The target was a TonB C-terminal domain-containing protein from Sphingomonas.

Target sequence: MLQAVLTFALLASAGKATSAQLISVQLDYPPTALRARSEGVVAFEVKLAKNGKVIGCRVTQTSDHADLDQQTCSQLRKTAQFKPALDLMGKPVSTTYAGRLRWQLPRSAPETVPVTVPQ

Starting antibody Fv, with heavy (HC) and light (LC) chains each numbered sequentially: VH: EVQLVQSGAEVKKPGASVKVSCKASGYTFTSRKYHWVRQAPGQGLEWIGGISTRSGKTFYRRKFQGRVTMTADTSTSTVYMELSSLRSEDTAVYYCARTRKSQQYFAYWGQGTLVTVSS VL: DVQVTQSPSSLSASVGDRVTITCRSSESLLGIQGENGLSWYLHKPGKAPQLLIYEASNRASGVPDRFSGSGSGTDFTLTISSLQPEDFATYYCQQSFMGPSTFGQGTKVEIK

Predicted structure:
């Protein structure tokens, strides 16, 4: 019975794989979009290195506003913090992360809004 | 209040084309996204594609790529969907729909246009 | 493409019953700001579809409060707390998170 207990411990340790997780990103409204009161949703894909750093970003669906599209990838590259993806052995791996971002003006004065994704 | 009024029912032979119109009234026509959805007899709702009246950009479901063309005419506040090379399985009620500004869900719907394809 | 799958395909219920319909997505619909790109629609024969719930849990204007939506990520639920005679219809979920928008297969609700 001792070997069965050890086998369970090893299997539990070896079976962990997790996706990359966005921790935070800072979102500064582009001045041109703010003045024009532009709003929209940007779909994006980022490439993440093993350490979770953003090493690529592309817009996969436009908001119909080039400034919002460009700001999305700029802010993700500059400010996004990710937990790395882990393989089945618990080792960090490079990966892609797909998401979307809604640019929406508040009913009052615009402000910079950091985004923290709960873990 | 936004109203979307579609053109009347059509009967077509296989191999023909059909062009359905959707006229918007009540609110601003430009800077909005319009979508087309169909329902064949006994089937569910199927998204066909959409068009931005701001940019004129279109995005079609792959199944319809090459057979569908969506256009907009700002002078008449009308969007169009043209489906070519019609088959009997294209018999359906075709709906136009519109999102709210900066949103991606379909808040406003036309009354539907029955297109019947029969030999 | 992101697929959404509804359950059940159909159901029968009595006036006053609580009805639950589920929608499961092949990929997460959760945006980085905590919103979900999932909507619910009601469709009756001979009428246009009607938006019920947007962003998973928000009732559209004019929708009775017996309709509610819940869930996040890949698993979503539409609940009708007390079914009324006018609620017989087919219900659809729709993802509009990414790529081509897709609808669920529909759930036909029949009232006894």
């Amino acid at each position: 019975m001792l070997q069965a207990v050890l086998t369970f411990a090893l299997l539990a340790s070896a079976g962990k794989a997790t996706s990359a997780q966005l921790i935070s990103v800072q979102l500064d409204y582009p001045p041109t979009a703010l003045r024009a009161r532009s709003e929209g949703v940007v779909a994006f894909e980022v490439k993440l290195a093993k350490n979770g750093k953003v090493i690529g970003c592309r817009v996969t669906q436009t908001s119909d506003h080039a400034d919002l599209d460009q700001q999305t990838c700029s802010q993700l590259r500059k400010t996004a913090q990710f937990k790395p993806a882990l393989d089945l052995m618990g080792k960090p791996v490079s990966t892609t992360y797909a998401g979307r971002l809604r640019w929406q003006l508040p009913r009052s004065a615009p402000e910079t809004v950091p985004v923290t994704v709960p873990q | 209040e936004v109203q979307l009024v579609q053109s009347g029912a059509e009967v077509k032979k296989p191999g023909a084309s059909v062009k359905v119109s959707c006229k918007a009234s009540g609110y601003t026509f430009t800077s909005r996204k319009y979508h087309w959805v169909r329902q064949a007899p006994g089937q569910g709702l199927e998204w066909i594609g959409g068009i931005s009246t701001r940019s004129g950009k279109t995005f079609y479901r792959r199944k319809f790529q090459g057979r569908v063309t969506m256009t907009a005419d700002t002078s008449t506040s009308t969007v169009y969907m043209e489906l070519s090379s019609l088959r009997s399985e294209d018999t359906a009620v075709y709906y136009c729909a519109r999102t709210r500004k900066s949103q991606q869900y379909f808040a406003y719907w036309g009354q539907g246009t029955l297109v019947t394809v029969s030999s | 493409d992101v697929q959404v799958t509804q359950s059940p395909s159909s159901l029968s219920a009595s006036v006053g019953d609580r009805v639950t319909i589920t929608c499961r997505s092949s990929e997460s619909l959760l945006g980085i700001q905590g919103e979900n790109g999932l909507s619910w629609y009601l469709h009756k024969p001979g009428k246009a579809p009607q938006l019920l719930i947007y962003e998973a849990s928000n009732r559209a204007s004019g929708v009775p409060d017996r309709f509610s939506g819940s869930g996040s990520g890949t698993d979503f639920t539409l609940t009708i707390s007390s079914l009324q005679p006018e609620d017989f219809a087919t219900y659809y979920c729709q993802q509009s998170f990414m790529g081509p928008s897709t609808f669920g297969q529909g759930t036909k609700v029949e009232i006894k």

All structures and binding effects described here were computed, not measured.

## Candidate 1: HC 104

The binder bearing HC Q104->R was predicted to hold the target less well than the starting design, which remained the lead. In CDR-H3, the glutamine had rested against target V41, on a strand. The arginine could not be placed reliably, so I can only infer that a longer, positive side chain suited this nonpolar spot poorly.

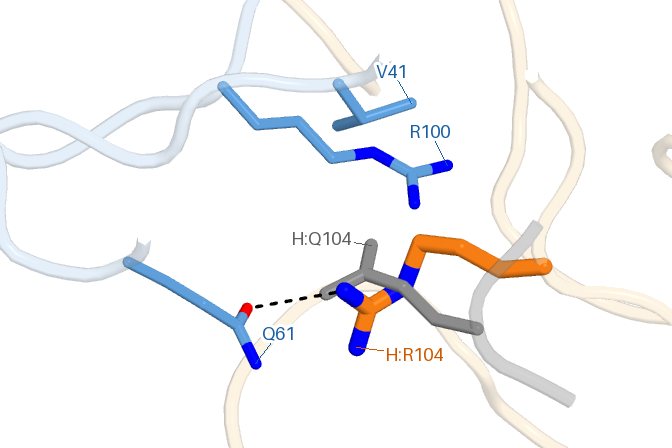
HC Q104->R near target V41, Q61 and R100, with the old side chain gray, the new one orange and target residues blue. These views use one predicted model apiece and draw its polar contacts as dashes; the text counts only contacts that most of the models share.

## Candidate 2: LC 31 and 96

Relative to the start, LC G31->D with LC S96->D strengthened the predicted interaction, making this the current lead. The CDR-L1 glycine had only grazed target R100, whereas the aspartate lay against it and formed a salt bridge. In CDR-L3, LC D96 kept the serine's backbone hydrogen bond to that arginine and added its own salt bridge. Charge pairing probably helped, but the pose also shifted, and neither substitution was tested alone.

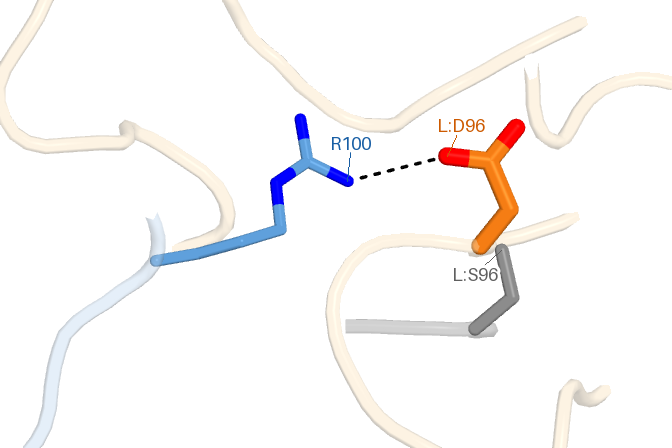
LC S96->D beside target R100.

## Candidate 3: LC 33

According to the model, LC Q33->E greatly decreased binding, and it was dropped. This CDR-L1 glutamine had lain along target L101 and R102, hydrogen-bonding to the latter's backbone. The glutamate's position was uncertain, but its side chain cannot donate a hydrogen bond, which may explain the loss.

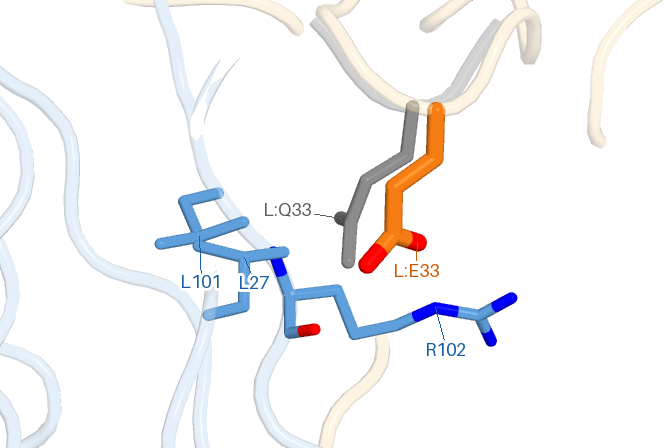
LC Q33->E with target L27, L101 and R102.

## Candidate 4: HC 57 and LC 31

With HC K57->F and LC D31->K, the antibody was expected to bind far less strongly than the current lead, which stood. HC K57, in CDR-H2, had only brushed target T62 and D64, while LC D31 had paired with target R100. Neither replacement was placed with confidence. I suspect repulsion between the new lysine and that arginine, though the phenylalanine may have contributed.

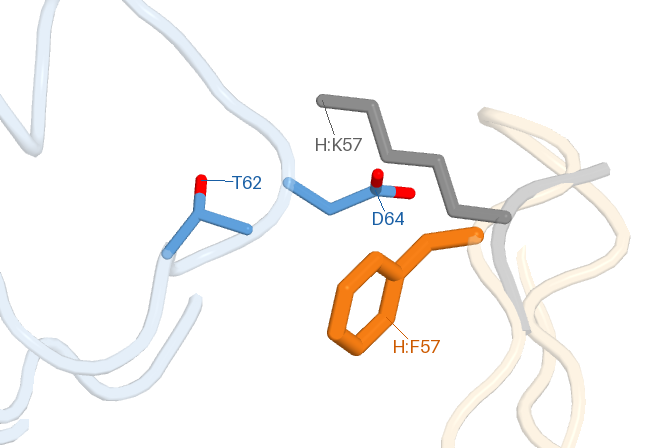
HC K57->F, overlaid on the earlier design's pose, near target T62 and D64.

## Candidate 5: HC 102

In the presence of HC S102->T, predicted binding was enhanced, and the substitution was carried forward. The CDR-H3 serine had touched and hydrogen-bonded to target E39. Threonine lost that bond but contacted both E39 and target R102, perhaps helped by its extra methyl group.

Elsewhere, salt bridges formed from HC K101 to target E39 and from LC E35 to target R102. HC R100 lost its bridge to target E111, and LC I32 its backbone hydrogen bond with target R100, so the gain may reflect several exchanges.

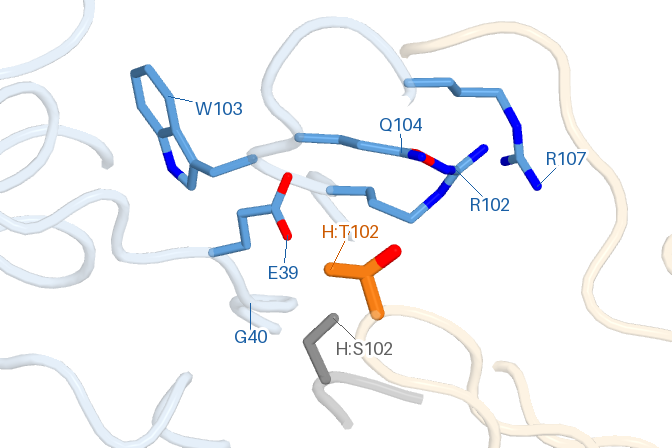
HC S102->T among target E39, G40, R102, W103 and Q104.

## Candidate 6: HC 28

The binder bearing HC T28->W was predicted to hold on about as well as the current lead, and was set aside. The CDR-H1 threonine had no lasting target contact. Tryptophan reached target E111, but a charged loop residue probably offered the ring little useful burial.

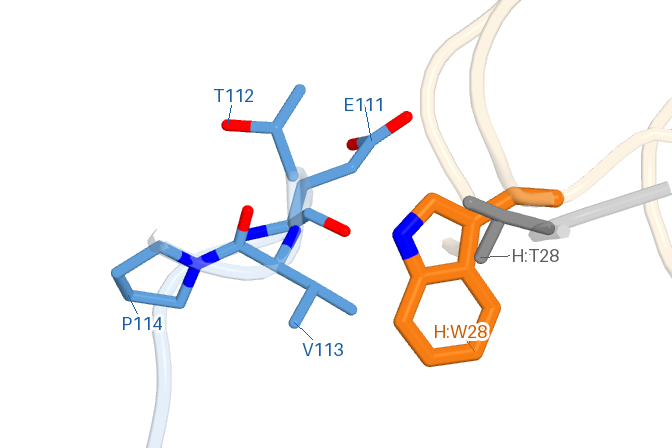
HC T28->W beside target E111, T112, V113 and P114.

## Candidate 7: LC 55

Relative to the current lead, LC E55->T made the modelled interaction neither clearly stronger nor weaker, so the glutamate stayed. Its salt bridge from CDR-L2 to target R102 vanished, and threonine made no stable contact. The bridge may have been dispensable because LC E35 also paired with that arginine.

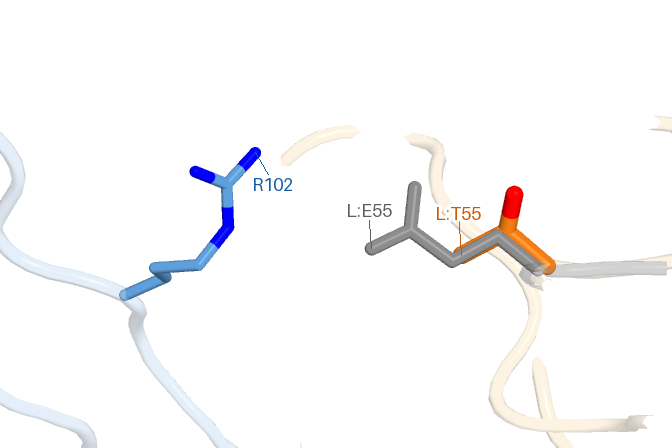
LC E55->T near target R102.

## Candidate 8: HC 57 and 104

According to the model, HC K57->R with HC Q104->E left binding essentially unaffected, and neither was kept. Arginine preserved the lysine's contact with target T62 and added a salt bridge to target D64. Glutamate sat against target V41 as glutamine had, and HC R100 regained its bridge to target E111. The added bridges brought no evident benefit, which the contacts alone did not explain.

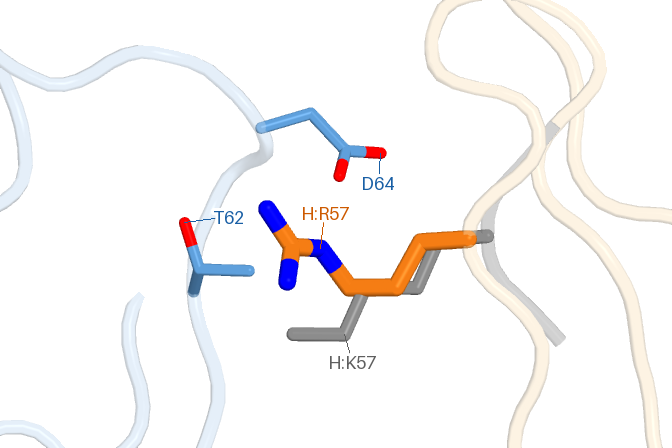
HC K57->R with target T62 and D64.

## Candidate 9: LC 101

With LC S101->Y, the antibody was expected to bind more strongly, and it became the current lead. The CDR-L3 serine had made no persistent contact, and tyrosine only skimmed target Q61. However, the backbone of LC G99 gained a hydrogen bond to that glutamine, and HC R54 settled against target D64. The benefit may have been indirect, with the ring supporting a favorable loop conformation.

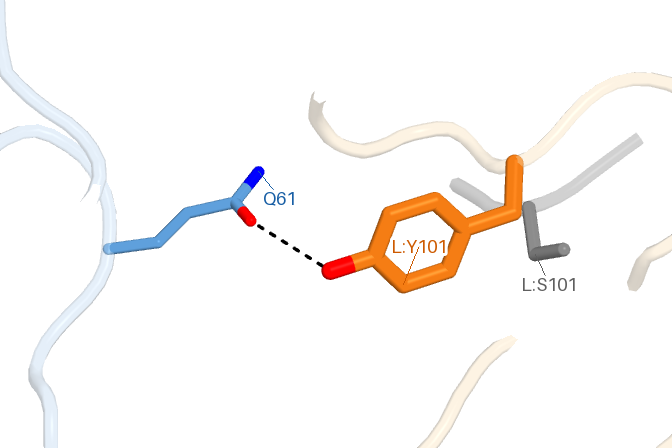
LC S101->Y beside target Q61.

## Candidate 10: HC 27

In the presence of HC Y27->F, computed binding looked much the same, and the tyrosine was retained. From CDR-H1, it had covered target T112, V113 and P114, and phenylalanine kept the first two. The hydroxyl and the proline contact apparently mattered little.

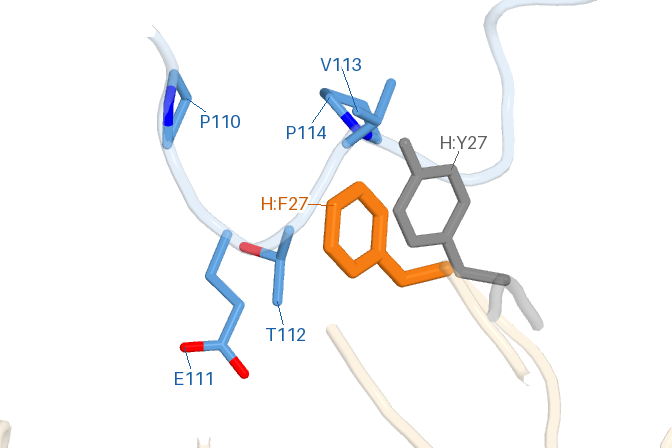
HC Y27->F along target P110 through P114.

## Candidate 11: HC 55 and 59

The binder bearing HC S55->H and HC F59->L, both in CDR-H2, roughly matched the current lead in predicted binding and did not replace it. Serine had hydrogen-bonded to target D64, while histidine leaned on that residue and bonded to its backbone. Leucine just reached target Q61, where phenylalanine had made no consistent contact. One polar contact plausibly stood in for another.

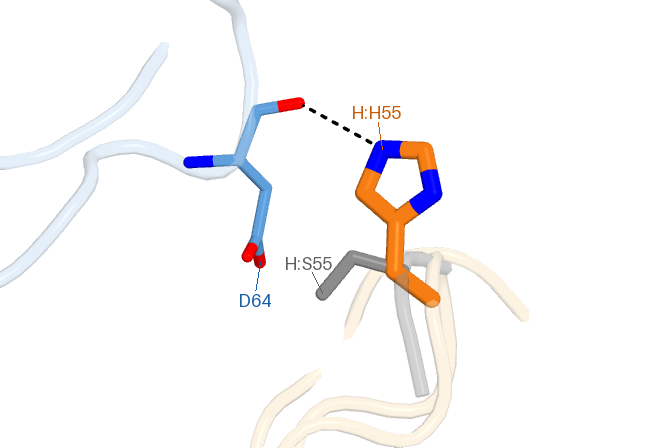
HC S55->H beside target D64.

## Candidate 12: LC 97

Relative to the current lead, LC F97->L left the predicted interaction about as strong, and was not adopted. The CDR-L3 phenylalanine had lain across target strand residues G99 and R100. Leucine kept only the arginine contact, suggesting that a smaller hydrophobic side chain sufficed.

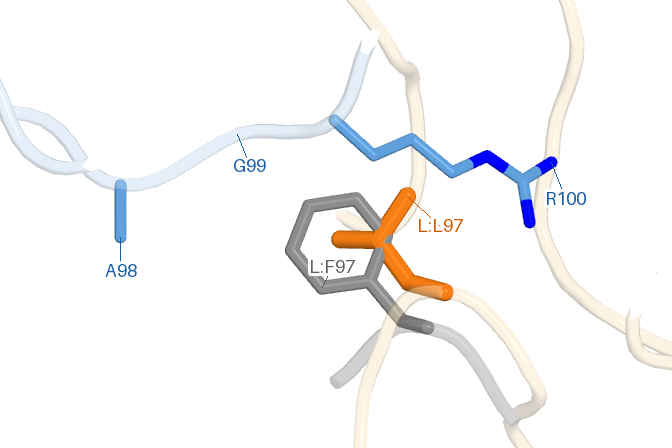
LC F97->L with target A98, G99 and R100.

## Candidate 13: HC 55 and LC 101

According to the model, HC S55->Y with LC Y101->T decreased binding, so the current lead stood. At HC 55, the hydrogen bond to target D64 gave way to a glancing contact. At LC 101, threonine lost the tyrosine's light touch on target Q61. Either could have been responsible, since one removed a polar contact and the other a ring that had helped earlier.

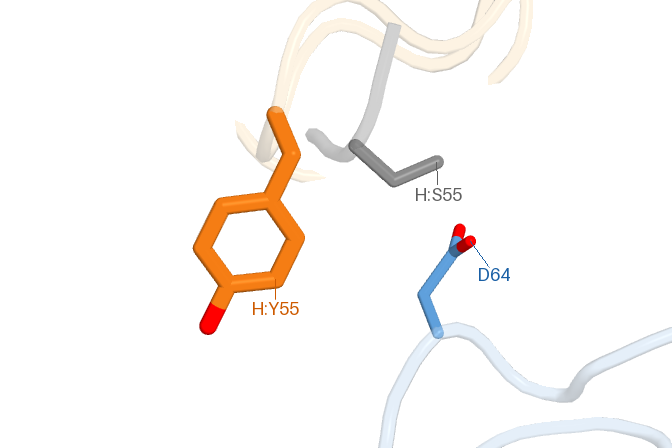
HC S55->Y near target D64.

## Candidate 14: HC 100 and LC 35

With HC R100->Y and LC E35->Q, the antibody was expected to bind far less strongly, and both were discarded. The CDR-H3 arginine had scarcely met target E111, whereas tyrosine hydrogen-bonded to it and rested on target V113 and P114. In CDR-L1, the salt bridge to target R102 was replaced by faint contacts with target R100 and R102.

The pose shifted, and HC K101 switched its salt bridge from target E39 to E111. HC Y105 and A107 gained contacts with target V113 and T116, respectively, while HC T102 lost its packing against target R102, and LC I32 against target Y97. Contacts with the target's tail seemed a poor trade for those around its strands, though the two substitutions' effects could not be separated.

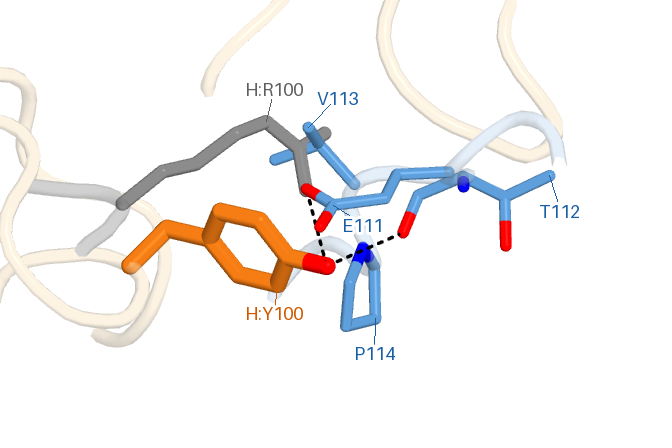
HC R100->Y with target E111, T112, V113 and P114.

## Candidate 15: HC 102

In the presence of HC T102->W, predicted binding was diminished, and the threonine stayed. It had contacted target E39 and R102, with a backbone hydrogen bond to the latter. Tryptophan left that arginine, hydrogen-bonded to target E39 and spread over target E39, G40, V41 and Q104.

LC D31 gained a salt bridge to target R102 and LC E35 pressed against it, while LC E55 lost its bridge. LC I32 recovered its backbone bond to target R100 but came away from target F44 and Y97. The bulky ring may have cost more in neighboring packing than it added locally.

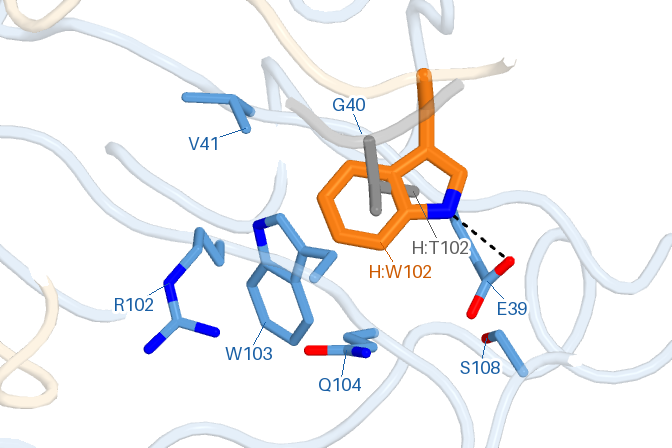
HC T102->W among target E39, G40, V41, R102 and Q104.

## The overall lead

The best design was candidate 9, combining HC S102->T with LC G31->D, S96->D and S101->Y. It was predicted to bind far better than the start, with moderate confidence in the modelled interface.

Final sequence: VH: EVQLVQSGAEVKKPGASVKVSCKASGYTFTSRKYHWVRQAPGQGLEWIGGISTRSGKTFYRRKFQGRVTMTADTSTSTVYMELSSLRSEDTAVYYCARTRKTQQYFAYWGQGTLVTVSS VL: DVQVTQSPSSLSASVGDRVTITCRSSESLLDIQGENGLSWYLHKPGKAPQLLIYEASNRASGVPDRFSGSGSGTDFTLTISSLQPEDFATYYCQQDFMGPYTFGQGTKVEIK

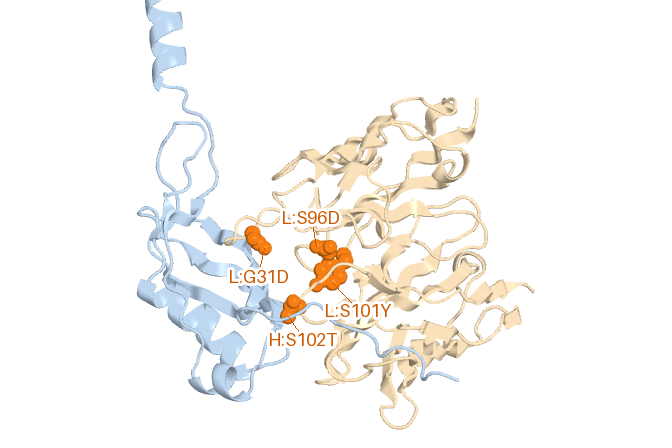
The final complex, with the target pale blue, the binder pale orange and side chains differing from the start as orange spheres.

## What the target wants

The predictions favored acidic side chains around two target arginines: LC D31 and D96 at R100, and probably LC E35 at R102, where LC E55 was dispensable. Along the target's strands, they favored a neutral amide at LC 33, with hydrophobic contacts from LC I32, LC M98 and either phenylalanine or leucine at LC 97. Threonine outdid serine and tryptophan at HC 102, and tyrosine helped at LC 101. On the target's loops, polar HC S52, R54 and S55 held D64, basic HC residues met E39 and E111, and either ring tried at HC 27 served.

The models argued against glutamate at LC 33, arginine at HC 104, great bulk at HC 102 and, less certainly, positive charge at LC 31. Extra contacts with the target's tail brought no predicted gain, and the favored designs kept their hold on the strands around target R100 and R102.